# Editing an antibody against holo-[acyl-carrier-protein] synthase

The starting design is an antibody Fv that sits on several helices and loops of bacterial holo-[acyl-carrier-protein] synthase, mainly through its heavy chain.

Target: MLQIHQGVDIVEVTRFKKVFQKNKDLASDVFTEKERAYCLSRKDPYIHFAGRFAAKEACLKALGMGLSTGIDHTLREIEVLASASGKPVLSVKGWAARTSKRQKINQLTVSISHSANYAVATVILVGNKN

Starting design: VH: EVQLVESGGGLVQPGRSLRLSCTASGFSSSRYRTSWVRQAPGKGLEWVAEIIVEYLYVHTEYAESVKGRFTISRDDSKSIVYLQMNSLRTEDTALYYCTRAERLKSEPTGLYHRAMAVWGKGTTVTVSS VL: DIQMTQSPSSVSASVGDRVTITCRASQSIDISLNWYQQKPGKAPKLLIYAASSLLSGVPSRFSGSGSGTDFTLTISSLQPEDFASYFCQQSYRFPRTFGGGTKVEME

Predicted complex (target, then binder):
């Protein structure tokens, strides 16, 4: 039986920018080197960082992971890169990959949109379960 | 490195209020999990409240015995976590510790776990008439 | 709420003894179980996290095991500095809960 898991997250870019600038460890904690290189190459890096942050949070929601557990999720292990066409591509490593495998997820999709001071991301995870 | 110092304890009558402060030094303010844990004289440890800060997101939780009376909050500009204690009761008498759950990697699993690795020395709250 | 039942409540032991402390959760907590040592007048000190992971700087005579509901702390050869109280604590769900403690005291 096909199972669909969905998450959505919205990020206020100006608030994210303030948190990002105030906390120098955020960039390395949340983003891979490839993600940082891509976002920093853009005219407004913070809208792109905010979009990827929203995508990572949406992915956590789709996996059913909350803050209550003693397991601390490493957001760097949810990676969002751009395809040649500029379309975001979601991939998972480490804990996220193991959790996805345990839930029998075999397809991961993401969409990111920006408007004014907001970034929004949706994640759909598809698997087979009975 | 990371150091936690509690303050604000004292002797108060039942029904009164106190605010405890937990001042942290040597750490990031964008991501942390801080709890208040109390210990009545000669008794065990009781978790009271927790604040979880994950960049943009803040979550708070309380023990049932204090819910509605106690409020955990923060002032990140001062690196302080507060515990506002209203409607105090004699059973709230205890040594109150501030503690941080640090991210610790478990090598067998490769996962990070949160455990209370950093503790303050505690501040005493005595509630008696 | 997840109740943590710790036993024994106290144990009398001599230096060199093997000491075993158990902690039982009222429902599965996977491996989200921590162990703390507390000496009189001092704050608790983390020994073991994630059921079996030894915190850096903690002597290798301490070990932890278990998963699900049943957990064990073992001191393989008790040293004079190990006379203290020991607490387990689950971090699986809110509210966080501690075991009742085990006092390890000199025989």
């Amino acid at each position: 039986m096909l199972q669909i898991h969905q998450g959505v997250d919205i990020v206020e870019v100006t608030r994210f920018k303030k948190v990002f600038q105030k906390n120098k460890d955020l960039a390395s904690d949340v983003f891979t080197e490839k993600e940082r290189a891509y976002c920093l190459s853009r005219k407004d890096p913070y809208i792109h960082f905010a979009g990827r942050f929203a995508a990572k949070e949406a992915c956590l929601k789709a996996l059913g992971m909350g803050l209550s557990t003693g397991i601390d999720h490493t957001l760097r292990e949810i990676e969002v890169l751009a395809s040649a066409s500029g379309k975001p591509v979601l991939s998972v490593k480490g804990w996220a990959a193991r959790t996805s495998k345990r839930q029998k997820i075999n397809q991961l999709t993401v969409s990111i949109s920006h408007s004014a001071n907001y970034a929004v991301a949706t994640v759909i995870l598809v698997g087979n379960k009975n | 490195e990371v150091q936690l110092v509690e303050s604000g304890g004292g002797l108060v009558q039942p029904g009164r209020s106190l605010r405890l402060s937990c001042t942290a030094s040597g750490f990031s303010s964008s991501r942390y999990r801080t709890s208040w844990v109390r210990q009545a004289p000669g008794k065990g440890l009781e978790w009271v409240a927790e604040i979880i800060v994950e960049y943009l997101y803040v979550h708070t939780e309380y023990a049932e015995s204090v819910k509605g009376r106690f409020t955990i909050s923060r002032d990140d500009s001062k690196s302080i976590v507060y515990l506002q204690m209203n409607s105090l009761r004699t059973e709230d008498t205890a040594l109150y510790y501030c503690t941080r759950a640090e991210r610790l990697k478990s090598e067998p699993t490769g996962l990070y776990h949160r455990a209370m690795a950093v503790w303050g020395k505690g501040t005493t709250v005595t509630v008696s008439s | 709420d997840i109740q943590m039942t710790q036993s024994p409540s106290s144990v009398s032991a001599s230096v060199g003894d093997r000491v075993t402390i158990t902690c039982r959760a009222s429902q599965s907590i996977d491996i989200s179980l921590n162990w703390y040592q507390q000496k009189p007048g001092k704050a608790p000190k983390l020994l073991i996290y994630a059921a079996s992971s030894l915190l850096s700087g903690v002597p290798s005579r301490f070990s932890g095991s278990g998963s699900g509901t049943d957990f064990t702390l073992t001191i393989s050869s008790l040293q004079p500095e190990d006379f203290a109280s020991y607490f387990c604590q689950q971090s699986y769900r809110f509210p966080r809960t501690f075991g009742g403690g085990t006092k390890v005291e000199m025989e």

Numbering runs sequentially along each chain, and residues without a chain label belong to the target. In CDR-H2, heavy-chain Y55 and L56 cover a largely hydrophobic patch that includes F16, V19, L26 and F53. CDR-H3 and CDR-L3 hold the loop from L67 to T74, where three heavy-chain arginines surround D72.

All structures and binding effects here are predictions, and experiments might show something different. Each trial is compared with the parent sequence, meaning the best design up to that point.

## 1. Light-chain F94→L

Light-chain F94 in CDR-L3 rests against S68. What happens with leucine there?

Result: The edit is predicted to be tolerated, and the parent sequence stays. Leucine makes the same contact, which suggests that an aromatic ring is not required.

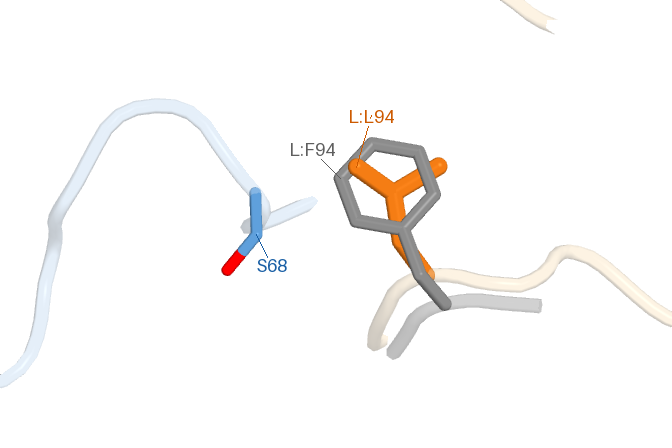
Light-chain F94→L beside S68, with the old binder laid onto the new pose, the old side chain gray, the new one orange and the target blue. The close-ups each come from a single predicted structure, whose polar contacts are dashed; the text follows the consensus of the predictions, so the two can differ.

## 2. Heavy-chain L56→Q / light-chain R96→Y

Heavy-chain L56 nestles among V11, R15, F16, V19 and F53, while light-chain R96 hydrogen-bonds to the S68 backbone. What does replacing both do?

Result: Predicted affinity decreases sharply, and neither edit is kept. The pose is too uncertain to assign new contacts. A polar amide probably suits the hydrophobic pocket poorly, but either edit could be responsible.

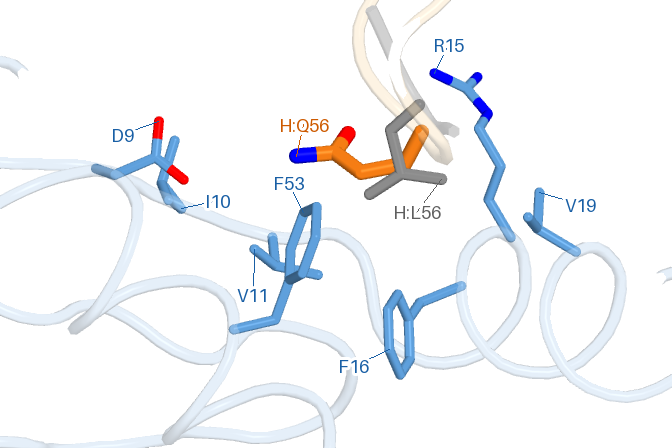
Heavy-chain L56→Q among V11, R15, F16, V19 and F53.

## 3. Heavy-chain Y57→H

Heavy-chain Y57 in CDR-H2 hydrogen-bonds to D9 and lies against F53 and E57. How does histidine compare?

Result: The modelled interaction is about as strong, so the parent sequence is retained. Histidine keeps only the E57 contact, implying that the others add little net benefit.

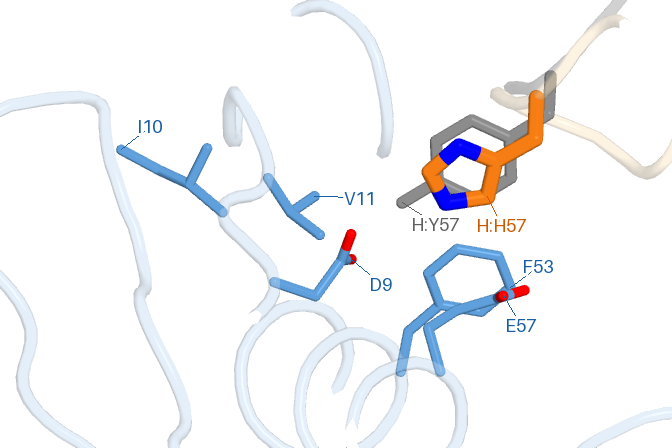
Heavy-chain Y57→H with D9, F53 and E57.

## 4. Heavy-chain S28→G

Heavy-chain S28 in CDR-H1 only grazes N23. What follows from removing its side chain?

Result: Predicted affinity holds steady, and the edit is not carried forward. Glycine is just as marginal a neighbor of N23, as fits a position at the edge of the interface.

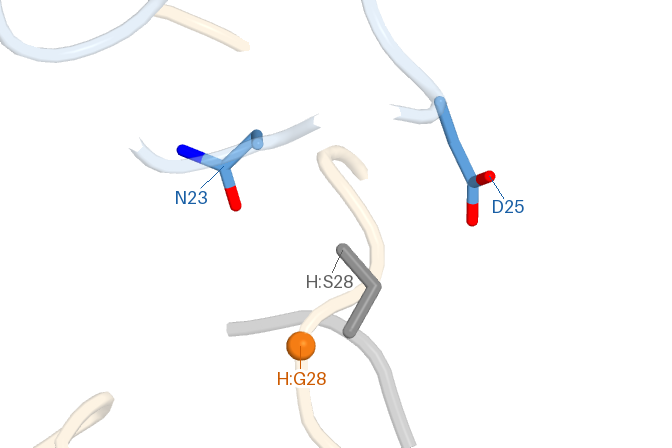
Heavy-chain S28→G near N23 and D25.

## 5. Heavy-chain R114→L

Heavy-chain R114 in CDR-H3 forms a salt bridge with D72 and a backbone hydrogen bond with G70. What if it becomes nonpolar?

Result: The modelled interaction gets much stronger, and this variant becomes the parent sequence. Leucine keeps the backbone bond and fits against G70 and D72. Elsewhere, heavy-chain H59 meets L67, heavy-chain E54 loses its L67 contact and its close approach to the like-charged D72, and heavy-chain R33 loses its bond to T69. With two other arginines already at D72, nonpolar packing may be worth more than a third positive charge.

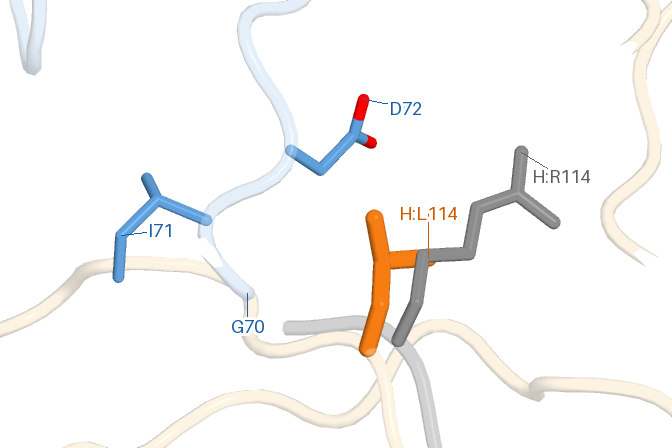
Heavy-chain R114→L with G70, I71 and D72.

## 6. Heavy-chain S28→T / light-chain S32→L

Neither serine, one in CDR-H1 and one in CDR-L1, now has a stable target contact. What do larger side chains do?

Result: The pair is predicted to be advantageous, and both edits are carried forward. Light-chain L32 reaches I71, while heavy-chain T28 merely brushes D25. Heavy-chain S30 gains hydrogen bonds to N23 and D25, and heavy-chain R33 regains T69, though heavy-chain Y55 leaves F53. Covering the hydrophobic I71 is a plausible reason, but neither edit is tested alone.

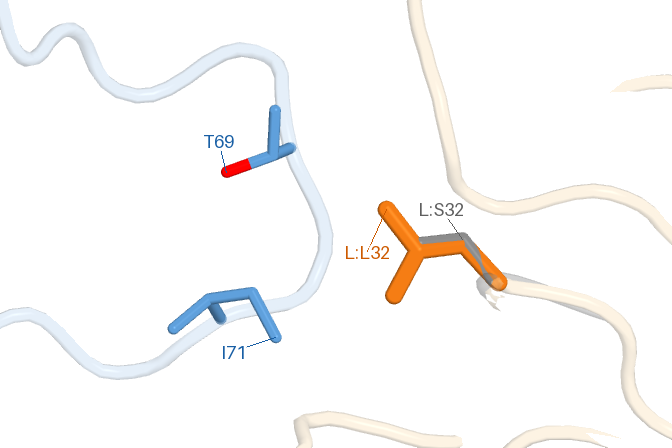
Light-chain S32→L with T69 and I71.

## 7. Heavy-chain L111→H / light-chain S91→I

Heavy-chain L111 in CDR-H3 leans on W95 and R98, and light-chain S91 shares a backbone hydrogen bond with G70. How does the design respond when both change?

Result: These edits are predicted to be severely damaging and are dropped. Histidine keeps both neighbors, touches G94 and hydrogen-bonds to R98. Isoleucine keeps the backbone bond and presses against G70, while heavy-chain S30 loses its bonds to D25. The added contacts do not explain the loss, which might reflect burying a polar ring or crowding the target loop.

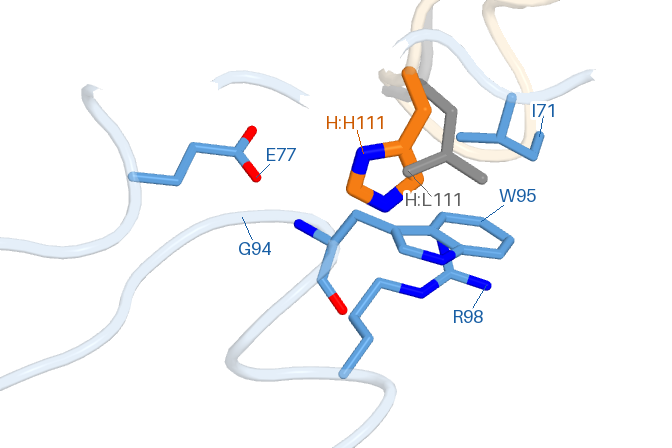
Heavy-chain L111→H with I71, G94, W95 and R98.

## 8. Heavy-chain E54→L / heavy-chain R103→H

Heavy-chain E54 again lies near the like-charged D72, while heavy-chain R103 forms a salt bridge with D72 and a hydrogen bond with T74. What comes of replacing both charged residues?

Result: Predicted affinity decreases, so the parent sequence stands. Leucine contacts L67 and L75, and histidine hydrogen-bonds to D72 and touches H73. Losing the salt bridge may outweigh the relief from repulsion, although the two effects cannot be separated.

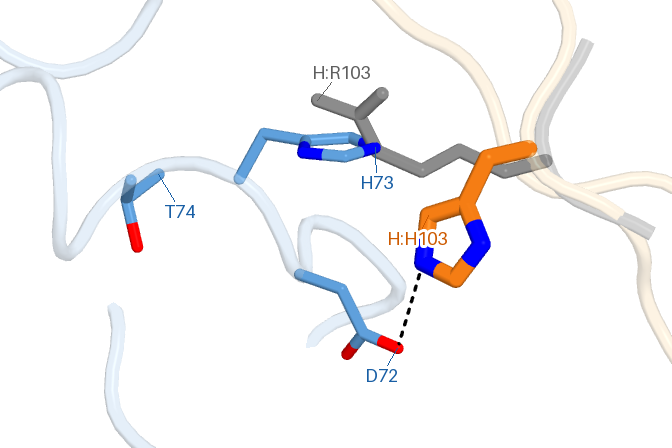
Heavy-chain R103→H with D72, H73 and T74.

## 9. Light-chain Y92→W

Light-chain Y92 in CDR-L3 makes only glancing contact with S68 and T69. What difference does a larger ring make?

Result: Predicted affinity increases, and tryptophan joins the parent sequence. It touches the same residues just as lightly, so the contacts offer no explanation. It may help support the shape of its own loop.

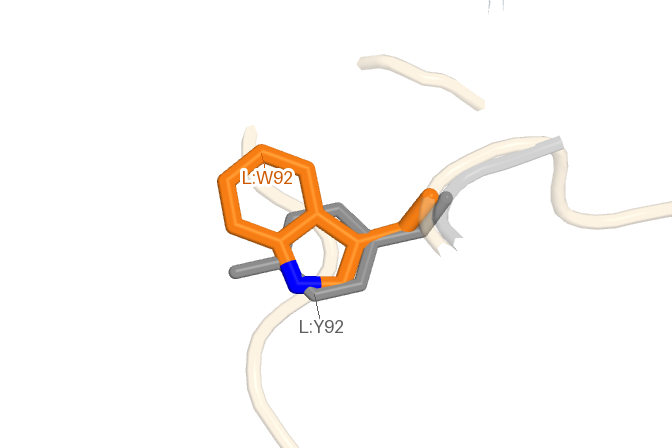
Close-up of light-chain Y92→W, with no target residue near enough to be drawn.

## 10. Heavy-chain S30→E

Heavy-chain S30 in CDR-H1 hydrogen-bonds to N23 and D25. How does glutamate fare in its place?

Result: The modelled interaction gets weaker, and serine stays. Glutamate retains contact with N23, including a backbone hydrogen bond, but both it and heavy-chain Y55 lose hold of D25. Repulsion between the two carboxylates is a likely cause.

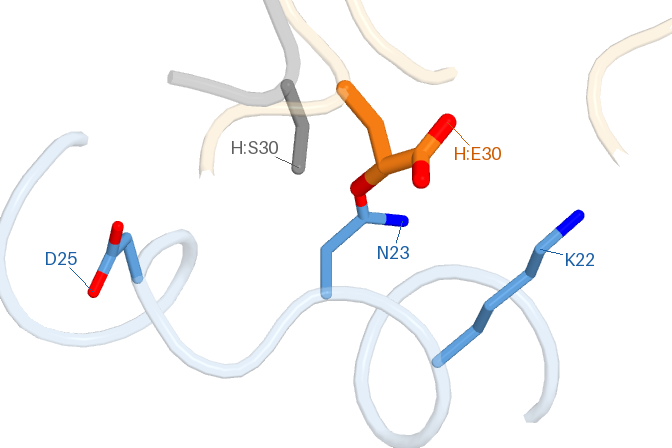
Heavy-chain S30→E with K22, N23 and D25.

## 11. Heavy-chain Y112→R

Heavy-chain Y112 in CDR-H3 pairs with D72 backbone to backbone. What does a positive side chain do here?

Result: Predicted affinity decreases steeply, and the edit is set aside. Arginine keeps the backbone bond and adds a salt bridge to D72 and a hydrogen bond to T74. However, heavy-chain S30 loses its bonds to D25, and heavy-chain R33 its bond to T69. Another arginine may overcrowd D72 with positive charge, or the tyrosine may be needed to brace CDR-H3.

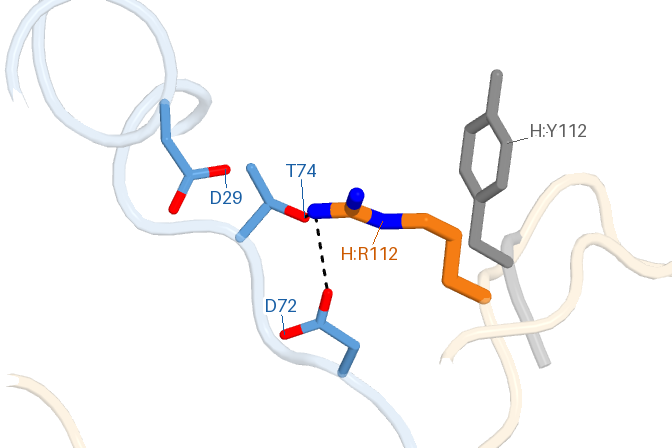
Heavy-chain Y112→R with D29, D72 and T74.

## 12. Heavy-chain L56→M / heavy-chain T109→D

Heavy-chain L56 fills the pocket around F16, and heavy-chain T109 makes a backbone hydrogen bond to R98. What is the effect of methionine and aspartate?

Result: The combination is predicted to be damaging and is not kept. Methionine reproduces leucine's contacts. Aspartate scarcely reaches R98, whose backbone bond passes to heavy-chain G110, and heavy-chain S30 loses bonds to N23 and D25. The cost could lie in methionine's greater flexibility or in a shift of CDR-H3.

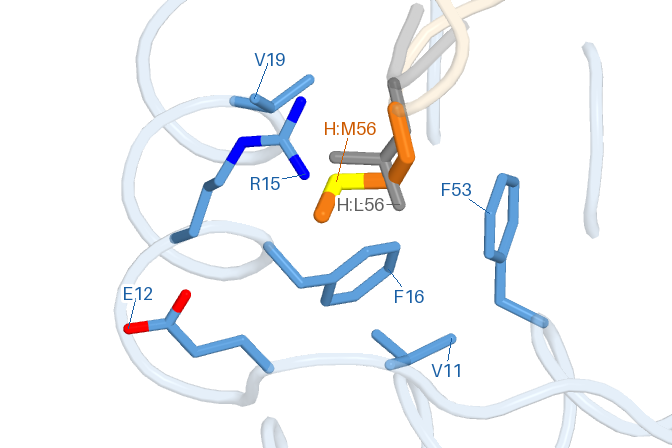
Heavy-chain L56→M among V11, R15, F16, V19 and F53.

## 13. Heavy-chain Y55→F / heavy-chain G110→E

Heavy-chain Y55 lies across N23, D25, L26 and V30 and hydrogen-bonds to D25 and D29, whereas heavy-chain G110 has no lasting contact. What happens when both are edited?

Result: Predicted affinity is essentially unchanged, and the parent sequence remains. Phenylalanine preserves the packing without the hydrogen bonds, glutamate skims R98, and heavy-chain R31 loses a salt bridge with D29. The ring seems to matter more than its hydroxyl, unless the edits offset each other.

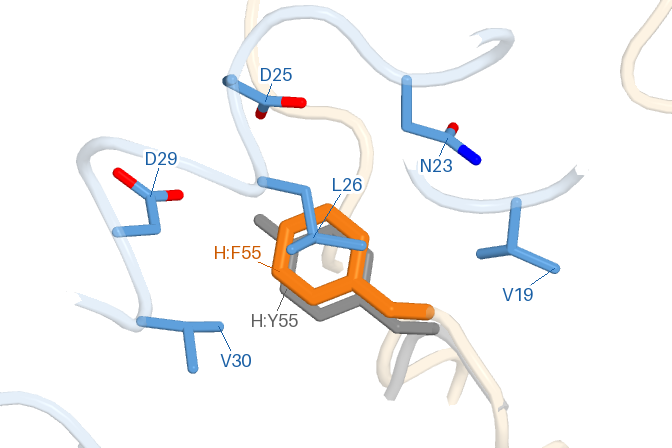
Heavy-chain Y55→F with N23, D25, L26, D29 and V30.

## 14. Heavy-chain S30→H / heavy-chain L56→E

Heavy-chain S30 bonds to N23 and D25, and heavy-chain L56 sits among V11, R15, F16, V19 and F53. How do histidine and glutamate compare?

Result: The modelled interaction gets far weaker, and both edits are discarded. Histidine hardly engages N23 or D25. Glutamate keeps only V19 from the pocket and forms a salt bridge with K22. Burying a charge is costly, which probably explains the vacated pocket, but the lost serine bonds may also contribute to the outcome.

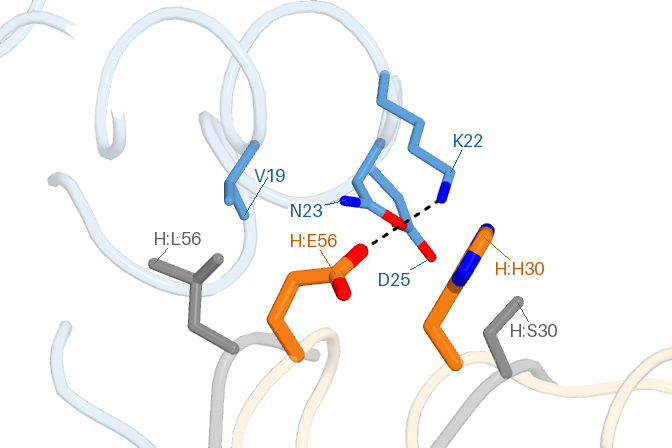
Heavy-chain S30→H / heavy-chain L56→E with V19, K22, N23 and D25, the old binder laid onto the new pose.

## 15. Light-chain W92→A

Light-chain W92 is only just in contact with S68 and T69. What if it is trimmed to alanine?

Result: Predicted affinity decreases, so tryptophan stays. Alanine has the same faint contacts, while heavy-chain S30 loses bonds to N23 and D25 and heavy-chain R31 loses its salt bridge with D29. Tryptophan outranks both tyrosine and alanine here, which suggests an indirect role for its bulk.

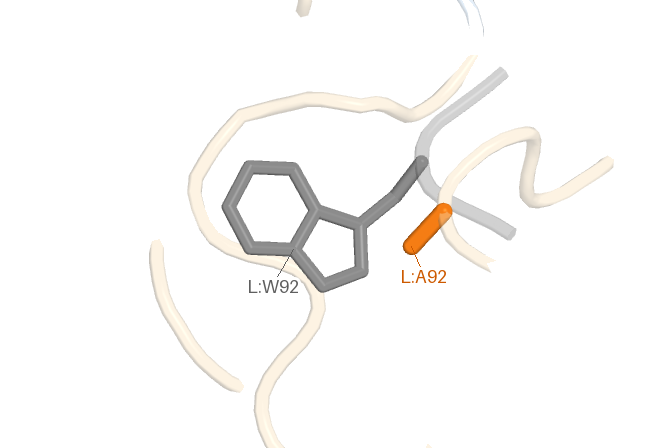
Close-up of light-chain W92→A, with no target residue near enough to be drawn.

## Which design ranks highest?

The best design carries heavy-chain S28→T / R114→L and light-chain S32→L / Y92→W. Its predicted affinity is far higher than that of the start, and its interface is modelled with confidence.

Final design: VH: EVQLVESGGGLVQPGRSLRLSCTASGFTSSRYRTSWVRQAPGKGLEWVAEIIVEYLYVHTEYAESVKGRFTISRDDSKSIVYLQMNSLRTEDTALYYCTRAERLKSEPTGLYHLAMAVWGKGTTVTVSS VL: DIQMTQSPSSVSASVGDRVTITCRASQSIDILLNWYQQKPGKAPKLLIYAASSLLSGVPSRFSGSGSGTDFTLTISSLQPEDFASYFCQQSWRFPRTFGGGTKVEME

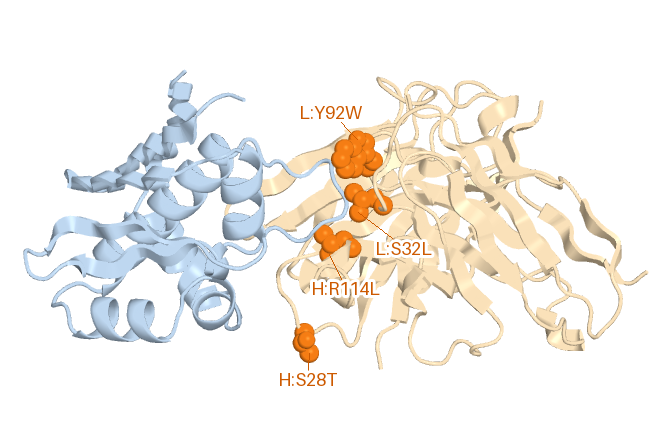
The final complex, with the target pale blue, the binder pale orange and side chains that differ from the start as orange spheres.

## What does this target want from a binder?

On the helical patch, the predictions favor leucine at heavy-chain 56 for the pocket around F16, an aromatic ring at heavy-chain 55 over L26 and V30, and a small hydrogen-bonding residue at heavy-chain 30 for N23 and D25.

Along the target loop, they favor hydrogen bonds to the backbone, made by heavy-chain R33, Y112 and L114 and light-chain S91 and R96. Leucine at heavy-chain 114, and probably at light-chain 32, supplies nonpolar cover around G70 and I71, while heavy-chain R31 and R103 pair with D72. Heavy-chain L111 covers W95, and tryptophan is preferred at light-chain 92 despite little direct contact. Heavy-chain 28 and 57 and light-chain 94 leave room for variation.

The predictions argue against an acid at heavy-chain 30 and an arginine at heavy-chain 112. Less certainly, because those edits come in pairs, they disfavor polar replacements for heavy-chain L56 and L111. An extra salt bridge or hydrogen bond is not, by itself, a sign of higher predicted affinity at this site.